The target is a cytosolic protein from Bacillaceae, possibly one domain of a longer chain, and the binder is an 85-residue minibinder.

Target sequence: MGFRDVIVFISSNRTETREAHQNDQLKTRYYKGSKEKVMEAVEHLIKKNGFHVKRAELERGEIIGQQQKGTKQLIIATVITVRPFKTAVDFSISTDSLLPTDFGKSKKQVISFYEQLDKTLTFIGTGIGDELL

Starting design, the first template: EPYVSLYFNENYELTKVRAGGKELFNEISAEVEAYRLKYQRAKTLEERRRLAEDEIEYLKKKYEVVSLREEGGKLILELRRRKKQ

Predicted complex (target, then binder):
Amino acid sequence: MGFRDVIVFISSNRTETREAHQNDQLKTRYYKGSKEKVMEAVEHLIKKNGFHVKRAELERGEIIGQQQKGTKQLIIATVITVRPFKTAVDFSISTDSLLPTDFGKSKKQVISFYEQLDKTLTFIGTGIGDELL
Amino acid sequence: EPYVSLYFNENYELTKVRAGGKELFNEISAEVEAYRLKYQRAKTLEERRRLAEDEIEYLKKKYEVVSLREEGGKLILELRRRKKQ
Repeated sequence: MGFRDVIVFISSNRTETREAHQNDQLKTRYYKGSKEKVMEAVEHLIKKNGFHVKRAELERGEIIGQQQKGTKQLIIATVITVRPFKTAVDFSISTDSLLPTDFGKSKKQVISFYEQLDKTLTFIGTGIGDELL
Repeated sequence: EPYVSLYFNENYELTKVRAGGKELFNEISAEVEAYRLKYQRAKTLEERRRLAEDEIEYLKKKYEVVSLREEGGKLILELRRRKKQ
């Protein structure tokens, strides 16, 4: 009886962004700004929306937050500078639930985070990492 | 004593996680997701290799390494909690 009893594979109760996402609203978004500036904005946004920030590591471009009210959630943000003042932001939000779905909750949250971030930072594009290289 | 196993394929993609218990799984899940978000942006094998090396080096600082081994071009990293916090 080795491992284990909790989870062997990554859960399906999660929404994550990516460069080539089939849903345009979930494509990686790019902002004009330094890594430091963008990361501060993302961290502030995460806190503002009720998540407790467990870790924010500038050097790695990672922010991890948790929300314990109601259904438990985990948020991860990555902040990666691809060129000076051109910075990619990605999100992953997962819901800790016995159900195999969160009925779109995490998807709506990721979209909302991007919408709020767009109001705080200068948006320059989605899914365009190759074009910026 | 519970531990976690991380499986990287020959393209440095993290394809499997096994964890002894829910608490350890919850801890490692954040690190796994951060890696996955960065990995999907890496375009070349060299970029992916550097990402995996950086991740492994970071995890070595945070966890005790039980083993790091190669099997058929794949990497298996086994970690457990450090005892003296």

Nothing here was tested at the bench: the structures and every effect on binding are a model's predictions.

Step 1 made three replacements in the binder: K16M and G20E on strand 2, and Y58R on helix 2. K16 had no lasting contact with the target, and G20 only grazed the target's F3. Y58 did more, with a hydrogen bond to the target's R55 and its ring against R60. The variant was far inferior to the template by the score, so the template stayed as it was. M16 still touched nothing and E20 just brushed R4. R58 lay against R60 and formed a salt bridge with E57, but it also put a positive charge near R55 and R60. The likely cost was the aromatic ring, which arginine cannot replace. Elsewhere, A30 lost its contact with L74 and Q40 its hydrogen bond to D90.

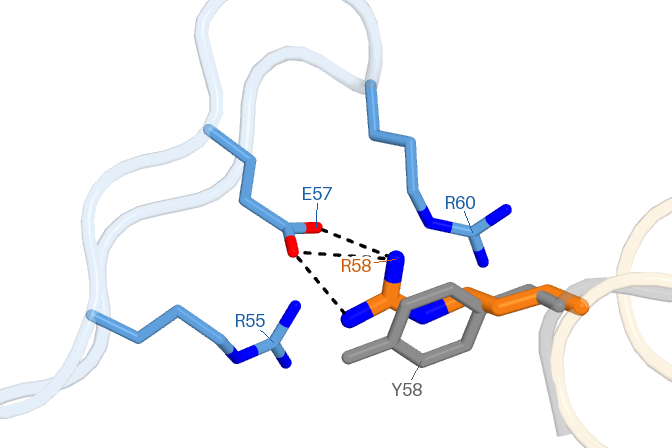
Close-up of Y58R, with the old side chain in gray, the new one in orange and the target's R55, E57 and R60 in blue. Only one of the repeated predictions is pictured each time, with dashes for its possible hydrogen bonds; some don't hold up in repeat predictions, and the text doesn't count them.

Step 2 combined S5E on strand 1, Q40W on helix 1 and Y58E on helix 2. S5 had no lasting contact. Q40 lay against the target's R18 and hydrogen-bonded to D90 and to the backbone of E19, while Y58 had the same contacts with R55 and R60 as before. By the score this variant too was far inferior, and the template was kept. The model did not place it reliably on the target, so there are no new contacts to read. Loss of the ring at position 58 probably contributed, but its share cannot be separated from the others.

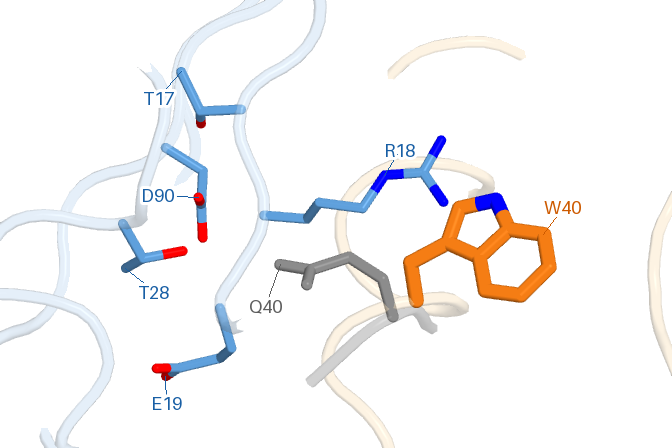
Close-up of Q40W, with the target's T17, R18, E19, T28 and D90.

Step 3 introduced three tryptophans: G20W on strand 2, and K22W and Q40W on helix 1. G20 grazed F3, K22 grazed D96, and Q40 had its contacts with R18, E19 and D90. The score placed the variant below the template, which did not change. W20 covered M1 and F3, W22 brushed R4 instead of D96, and W40 stayed against R18 without the two hydrogen bonds. At position 22, a neutral ring had taken the place of a positive charge near D96, which may have hurt. The contacts do not say which replacement mattered most.

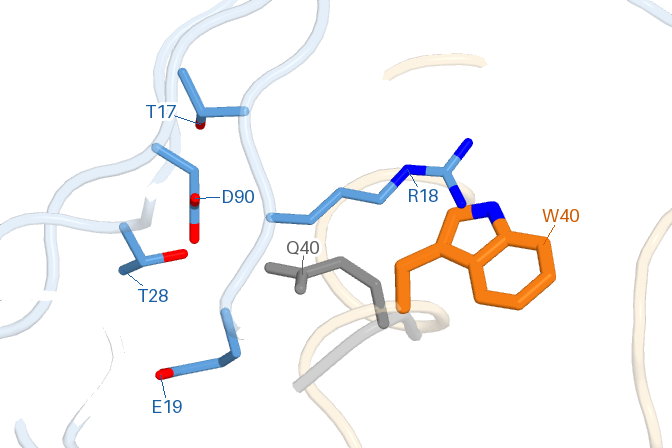
Close-up of Q40W as modelled in this variant, with the target's T17, R18, E19, T28 and D90.

Step 4 made K16M and G20E without any change at position 58. Again, K16 started with no lasting contact and G20 with a light touch on F3. The result was inferior by the score, though less severely than in step 1, and the template stood. M16 now reached V6 and I7, and E20 lay against F3, but F25 on helix 1 lost its contact with V6. That loss may have outweighed the new contacts. Since step 1 was this same pair plus Y58R, the comparison isolates Y58R as a further predicted harm.

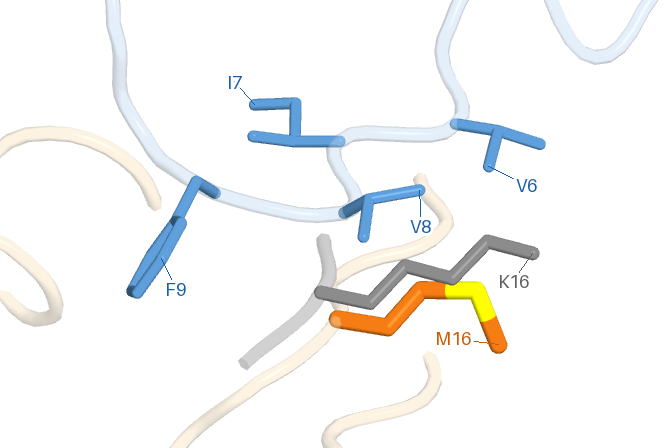
Close-up of K16M, with the target's V6, I7, V8 and F9.

Step 5 changed two charged residues on helix 1, with the replacements E31K and R36Q. E31 formed a salt bridge with the target's R55, although it also sat near the like-charged E62. R36 formed a salt bridge with E16 and lay near R14. The variant was far inferior by the score, leaving the template in place. No reliable placement came out of the model, so the new contacts are unknown. The probable trouble is charge: K31 would face R55 with the same sign, and Q36 cannot form a salt bridge with E16.

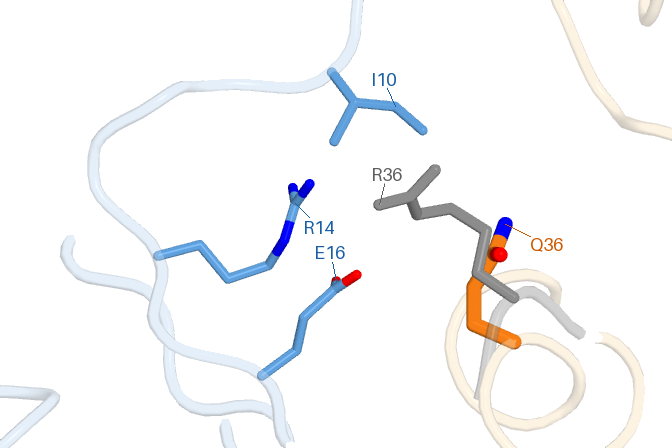
Close-up of R36Q, with the variant laid onto the earlier design's pose and the target's I10, R14 and E16 shown.

Step 6 worked on strand 2, with the replacements V17N and A19I. V17 grazed V8, and A19 lightly touched F3 and R4. This variant came out inferior by the score and was not carried forward. Neither N17 nor I19 held a lasting contact. Y3 also lost F3, F25 lost V6 and A30 lost L74. Polar asparagine is probably a poor neighbor for the nonpolar V8, though the effect of A19I cannot be told apart from it.

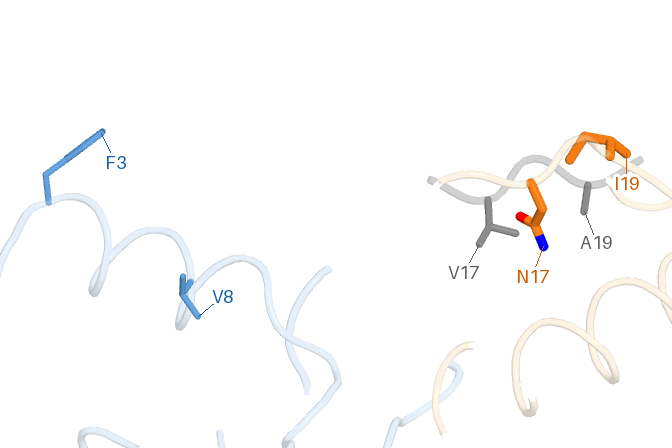
Close-up of V17N and A19I, with the target's F3 and V8.

Step 7 paired S5D on strand 1 with K43R in the loop after helix 1. S5 had no lasting contact, while K43 brushed E19 and D130. The score barely distinguished the variant from the template, which was retained. D5 still touched nothing. R43 lay against D130 and formed a salt bridge with it, as suits opposite charges. That gain may have been offset elsewhere, because Y3 lost F3 and K38 lost I80.

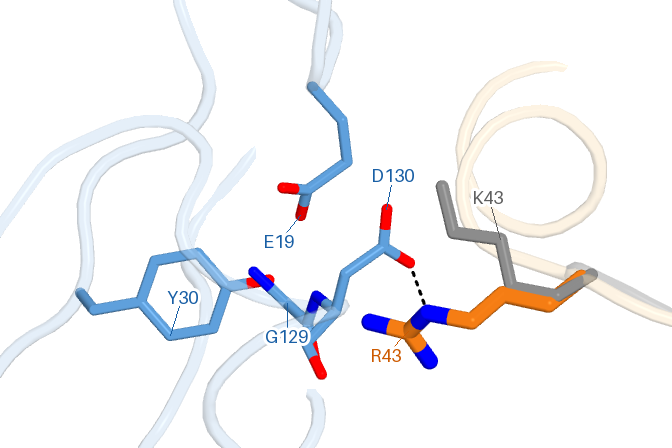
Close-up of K43R, with the target's E19, Y30, G129 and D130.

Step 8 replaced two neighbors on helix 1, with Q40E and R41H. Q40 had its contact with R18 and its hydrogen bonds to D90 and the backbone of E19. R41 formed a salt bridge with E19, hydrogen-bonded to Y30 and lay against A88. By the score the pair was far inferior, and the template went on unchanged. The model could not settle on a placement. A negative charge at position 40 would sit near the acidic E19 and D90, a likely source of repulsion, but R41H was changed at the same time.

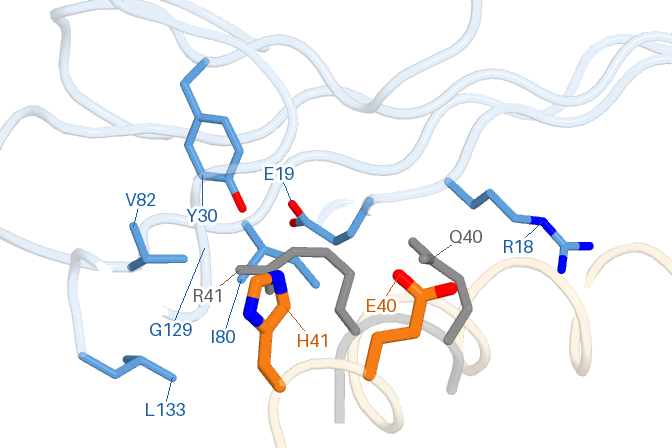
Close-up of R41H and Q40E, with the target's R18, E19, Y30, I80, V82, G129 and L133.

Step 9 made the replacements K22A on helix 1 and K43N in the loop. K22 grazed D96, and K43 grazed E19 and D130. The variant was inferior to the template by the score and was set aside. A22 brushed R4, N43 hydrogen-bonded to D130, and V32 gained a contact with F9. Despite those contacts, both replacements removed a positive charge near acidic target residues, which is the likely reason.

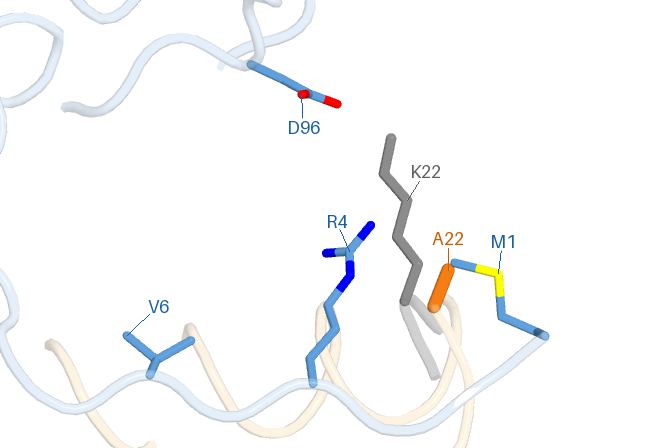
Close-up of K22A, with the target's M1, R4, V6 and D96.

Step 10 made three replacements on helix 1: K22R, F25I and Q40F. K22 grazed D96, F25 lay against V6, and Q40 had its contacts with R18, E19 and D90. The variant was superior by the score and became the template, carrying all three replacements. R22 had no lasting contact, I25 touched both R4 and V6, and F40 kept R18 but not the hydrogen bonds. V17 gained I7 and K43 gained E19. Against that, R36 came near the like-charged R18, A30 lost L74, and R41 lost its salt bridge with E19 and its contact with A88. The wider nonpolar contact at position 25 may have helped, but the three replacements cannot be credited separately.

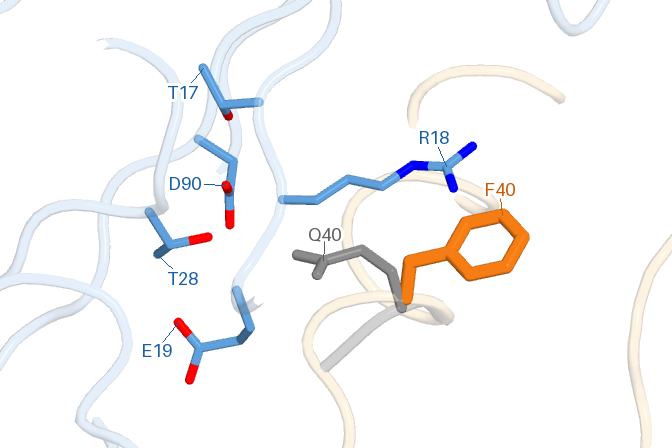
Close-up of Q40F, with the target's T17, R18, E19, T28 and D90.

Step 11 tried F40Y with R41P on helix 1. In the new template, F40 lay against R18, while R41 touched E19 and hydrogen-bonded to Y30. The score put the variant far below the template, which was kept. Y40 stayed against R18, and P41 met I80 and A88. V17 lost I7, A30 lost I64 and L37 lost F91. Proline has neither the charge nor the polar side chain that arginine offered to E19 and Y30, which probably explains part of the drop.

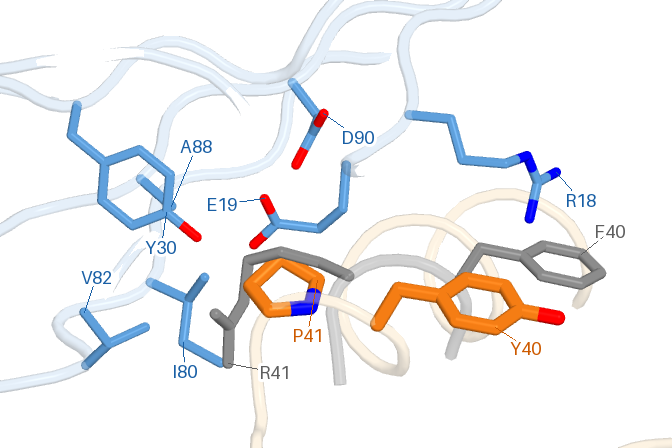
Close-up of R41P and F40Y, with the target's R18, E19, Y30, I80, V82, A88 and D90.

Step 12 combined V32A and F40Q on helix 1 with Y58R on helix 2. V32 lay against I7, F40 against R18 and Y58 against R60. This was another far inferior result by the score, and the template did not move. The model again gave no dependable placement. All three replacements removed nonpolar or aromatic bulk that had been touching the target, a plausible shared cause.

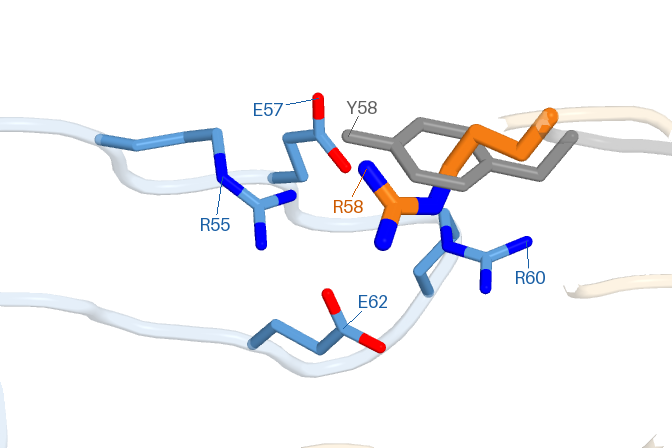
Close-up of Y58R as tried in this variant, with the target's R55, E57, R60 and E62.

Step 13 made A19V on strand 2, and E31Q and R36K on helix 1. The backbone of A19 hydrogen-bonded to the backbone of the target's R4. E31 had its salt bridge with R55, and R36 lay against F9 and formed a salt bridge with E16. The variant was level with the template by the score, and the template was retained. V19 only grazed F3 and V6, Q31 hydrogen-bonded to R55, and K36 kept the salt bridge with E16. Y58 gained a hydrogen bond and closer contact with E57, while V17 lost a backbone hydrogen bond with V6. The near-tie may reflect that K36 kept its positive charge and Q31 remained polar.

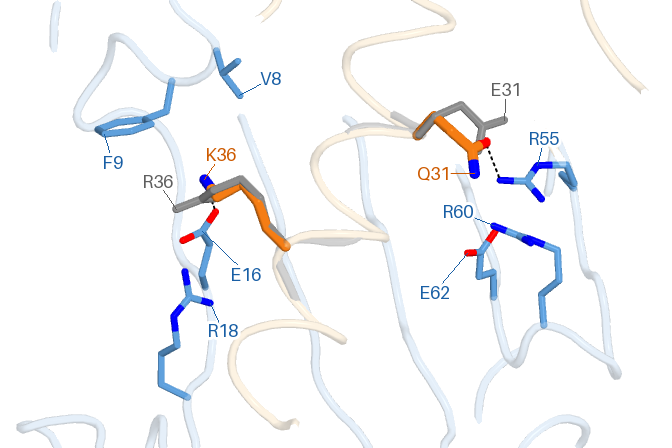
Close-up of R36K and E31Q, with the target's V8, F9, E16, R18, R55, R60 and E62.

Step 14 brought together Y3E on strand 1, G20P on strand 2 and I25Y on helix 1. Y3 lay against F3, G20 grazed G2 and F3, and I25 touched R4 and V6. By the score the variant was inferior, so the template remained. E3 and P20 had no lasting contacts, and Y25 kept V6 but not R4. Y58 gained E57, while V17 lost I7 and K43 lost E19. A charged glutamate is a poor substitute for an aromatic ring beside F3, which may be part of the reason.

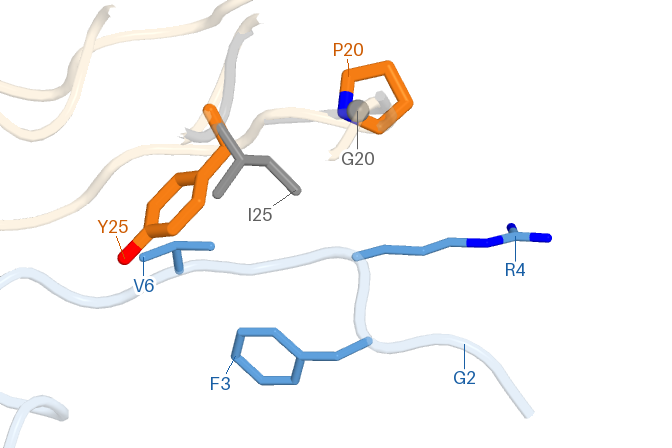
Close-up of I25Y and G20P, with the target's G2, F3, R4 and V6.

Step 15 made G20K on strand 2, and E31D and A34L on helix 1. G20 grazed G2 and F3, E31 had its salt bridge with R55, and A34 lay against E62. The variant proved far inferior by the score, and the template held. K20 brushed F3 and D5, D31 kept the salt bridge, and L34 touched E62, I64 and I76. Y3 moved from F3 to R4, R18 came near the like-charged R4, and V17 lost both V6 and I7. Leucine's extra bulk may have disturbed the fit, but its own contacts increased, so the cause stays uncertain.

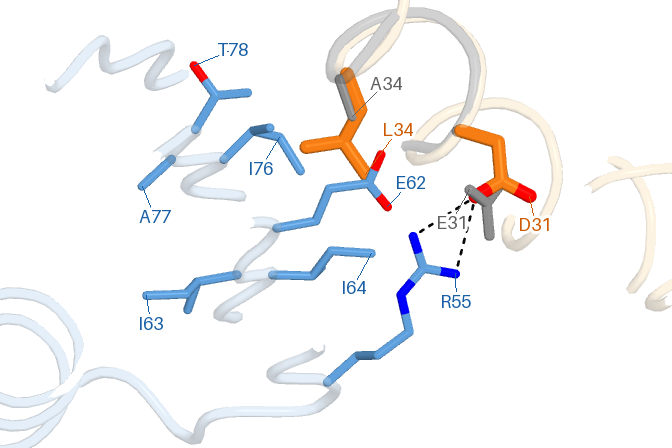
Close-up of A34L and E31D, with the target's R55, E62, I63, I64, I76, A77 and T78.

Step 16 combined G20E on strand 2, N26I on helix 1 and E55R on helix 2. G20 grazed G2 and F3, and N26 had no lasting contact. The binder's E55 formed a salt bridge with R60 but sat near the like-charged E62. The score rated the variant superior, and it became the template with all three replacements. E20 lay against F3, and I26 brushed Q66 and L74. The binder's R55 formed a salt bridge with E62, despite lying near the target's own R55. A30 regained L74 and R41 regained its salt bridge with E19, while K43 lost E19 and D130 and R22 came near K72. Exchanging repulsion for attraction at E62 is a likely contributor.

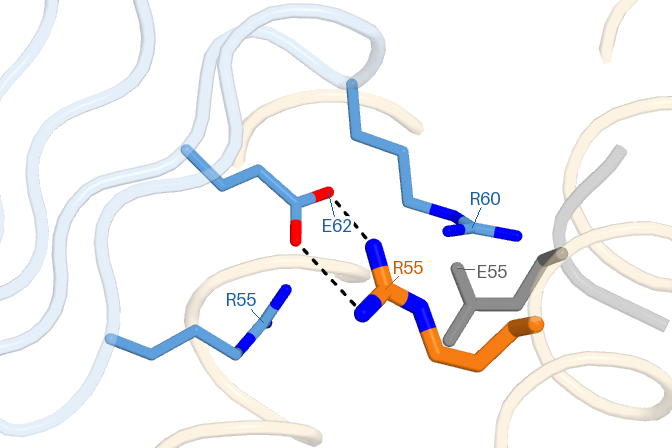
Close-up of E55R, with the target's R55, R60 and E62.

Step 17 made S29L and E33A on helix 1. S29 grazed V6 and L74. E33 lay against R14 and I76, formed a salt bridge with R14 and hydrogen-bonded to S92, but also sat near the like-charged E16. The variant was superior by the score and replaced the template. L29 still only grazed V6 and L74, and A33 kept I76 alone. E20 lost F3 and I25 lost R4. Removing a negative charge near E16 may have helped, yet the contacts mostly shrank and do not fully explain the gain.

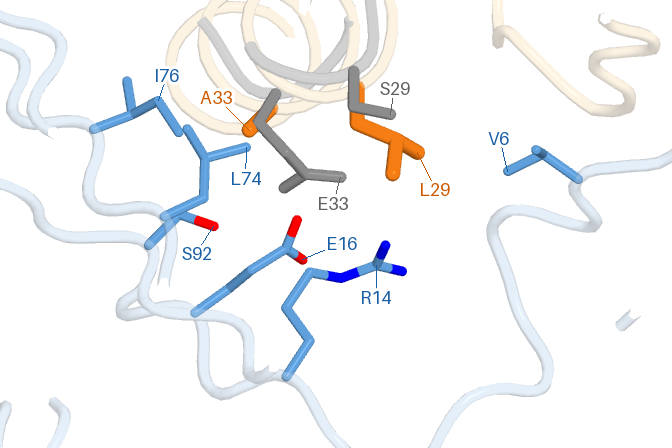
Close-up of E33A and S29L, with the target's V6, R14, E16, L74, I76 and S92.

This last template was the best design overall, and far superior to the starting design by the score.

Best design: EPYVSLYFNENYELTKVRAEGRELIIEILAEVAAYRLKYFRAKTLEERRRLAEDRIEYLKKKYEVVSLREEGGKLILELRRRKKQ

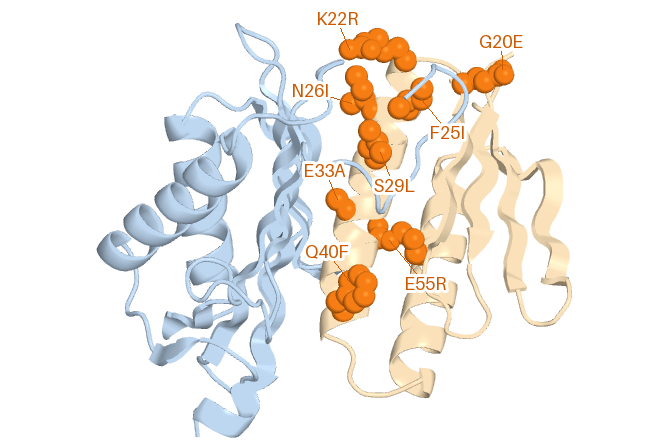
The whole final complex, with the target in pale blue, the binder in pale orange, and the side chains that differ from the start as orange spheres.

What this target wants, as far as the predictions go, is a helix 1 that combines a nonpolar face with well-placed charges. A30 and A33 sit against I76, and A30 also meets I64 and L74. L37 meets T78, D90, F91 and S92. Small side chains appear to suit positions 30 and 33, and the one attempt at a larger residue nearby, A34L, came in a far inferior variant. At position 25, isoleucine against V6 was in the superior set, and tyrosine was in an inferior one.

The charges around that face need matching. The predictions favor a positive residue at position 36 for E16, at 41 for E19 and D90, and at 43 for D130. Position 31 should carry an acid or at least a polar group for R55, since glutamine came out level while lysine appeared in a far inferior variant. K38, never replaced, pairs with E62. Position 40 is less clear: phenylalanine against R18 was in a superior set, while tryptophan, glutamate, tyrosine and a return to glutamine all came in inferior ones, always with other changes.

On helix 2, Y58 is the residue to keep. It touches R55, E57 and R60, and arginine there is the one replacement whose harm was isolated. Arginine at position 55 suits E62. On strand 2, E20 forms a salt bridge with R4 in the best design, but glutamate there also appeared in inferior variants, so its value seems to depend on its surroundings. The predictions advise against reversing a charge that faces an opposite one, putting proline at position 41, or giving up the ring at position 58.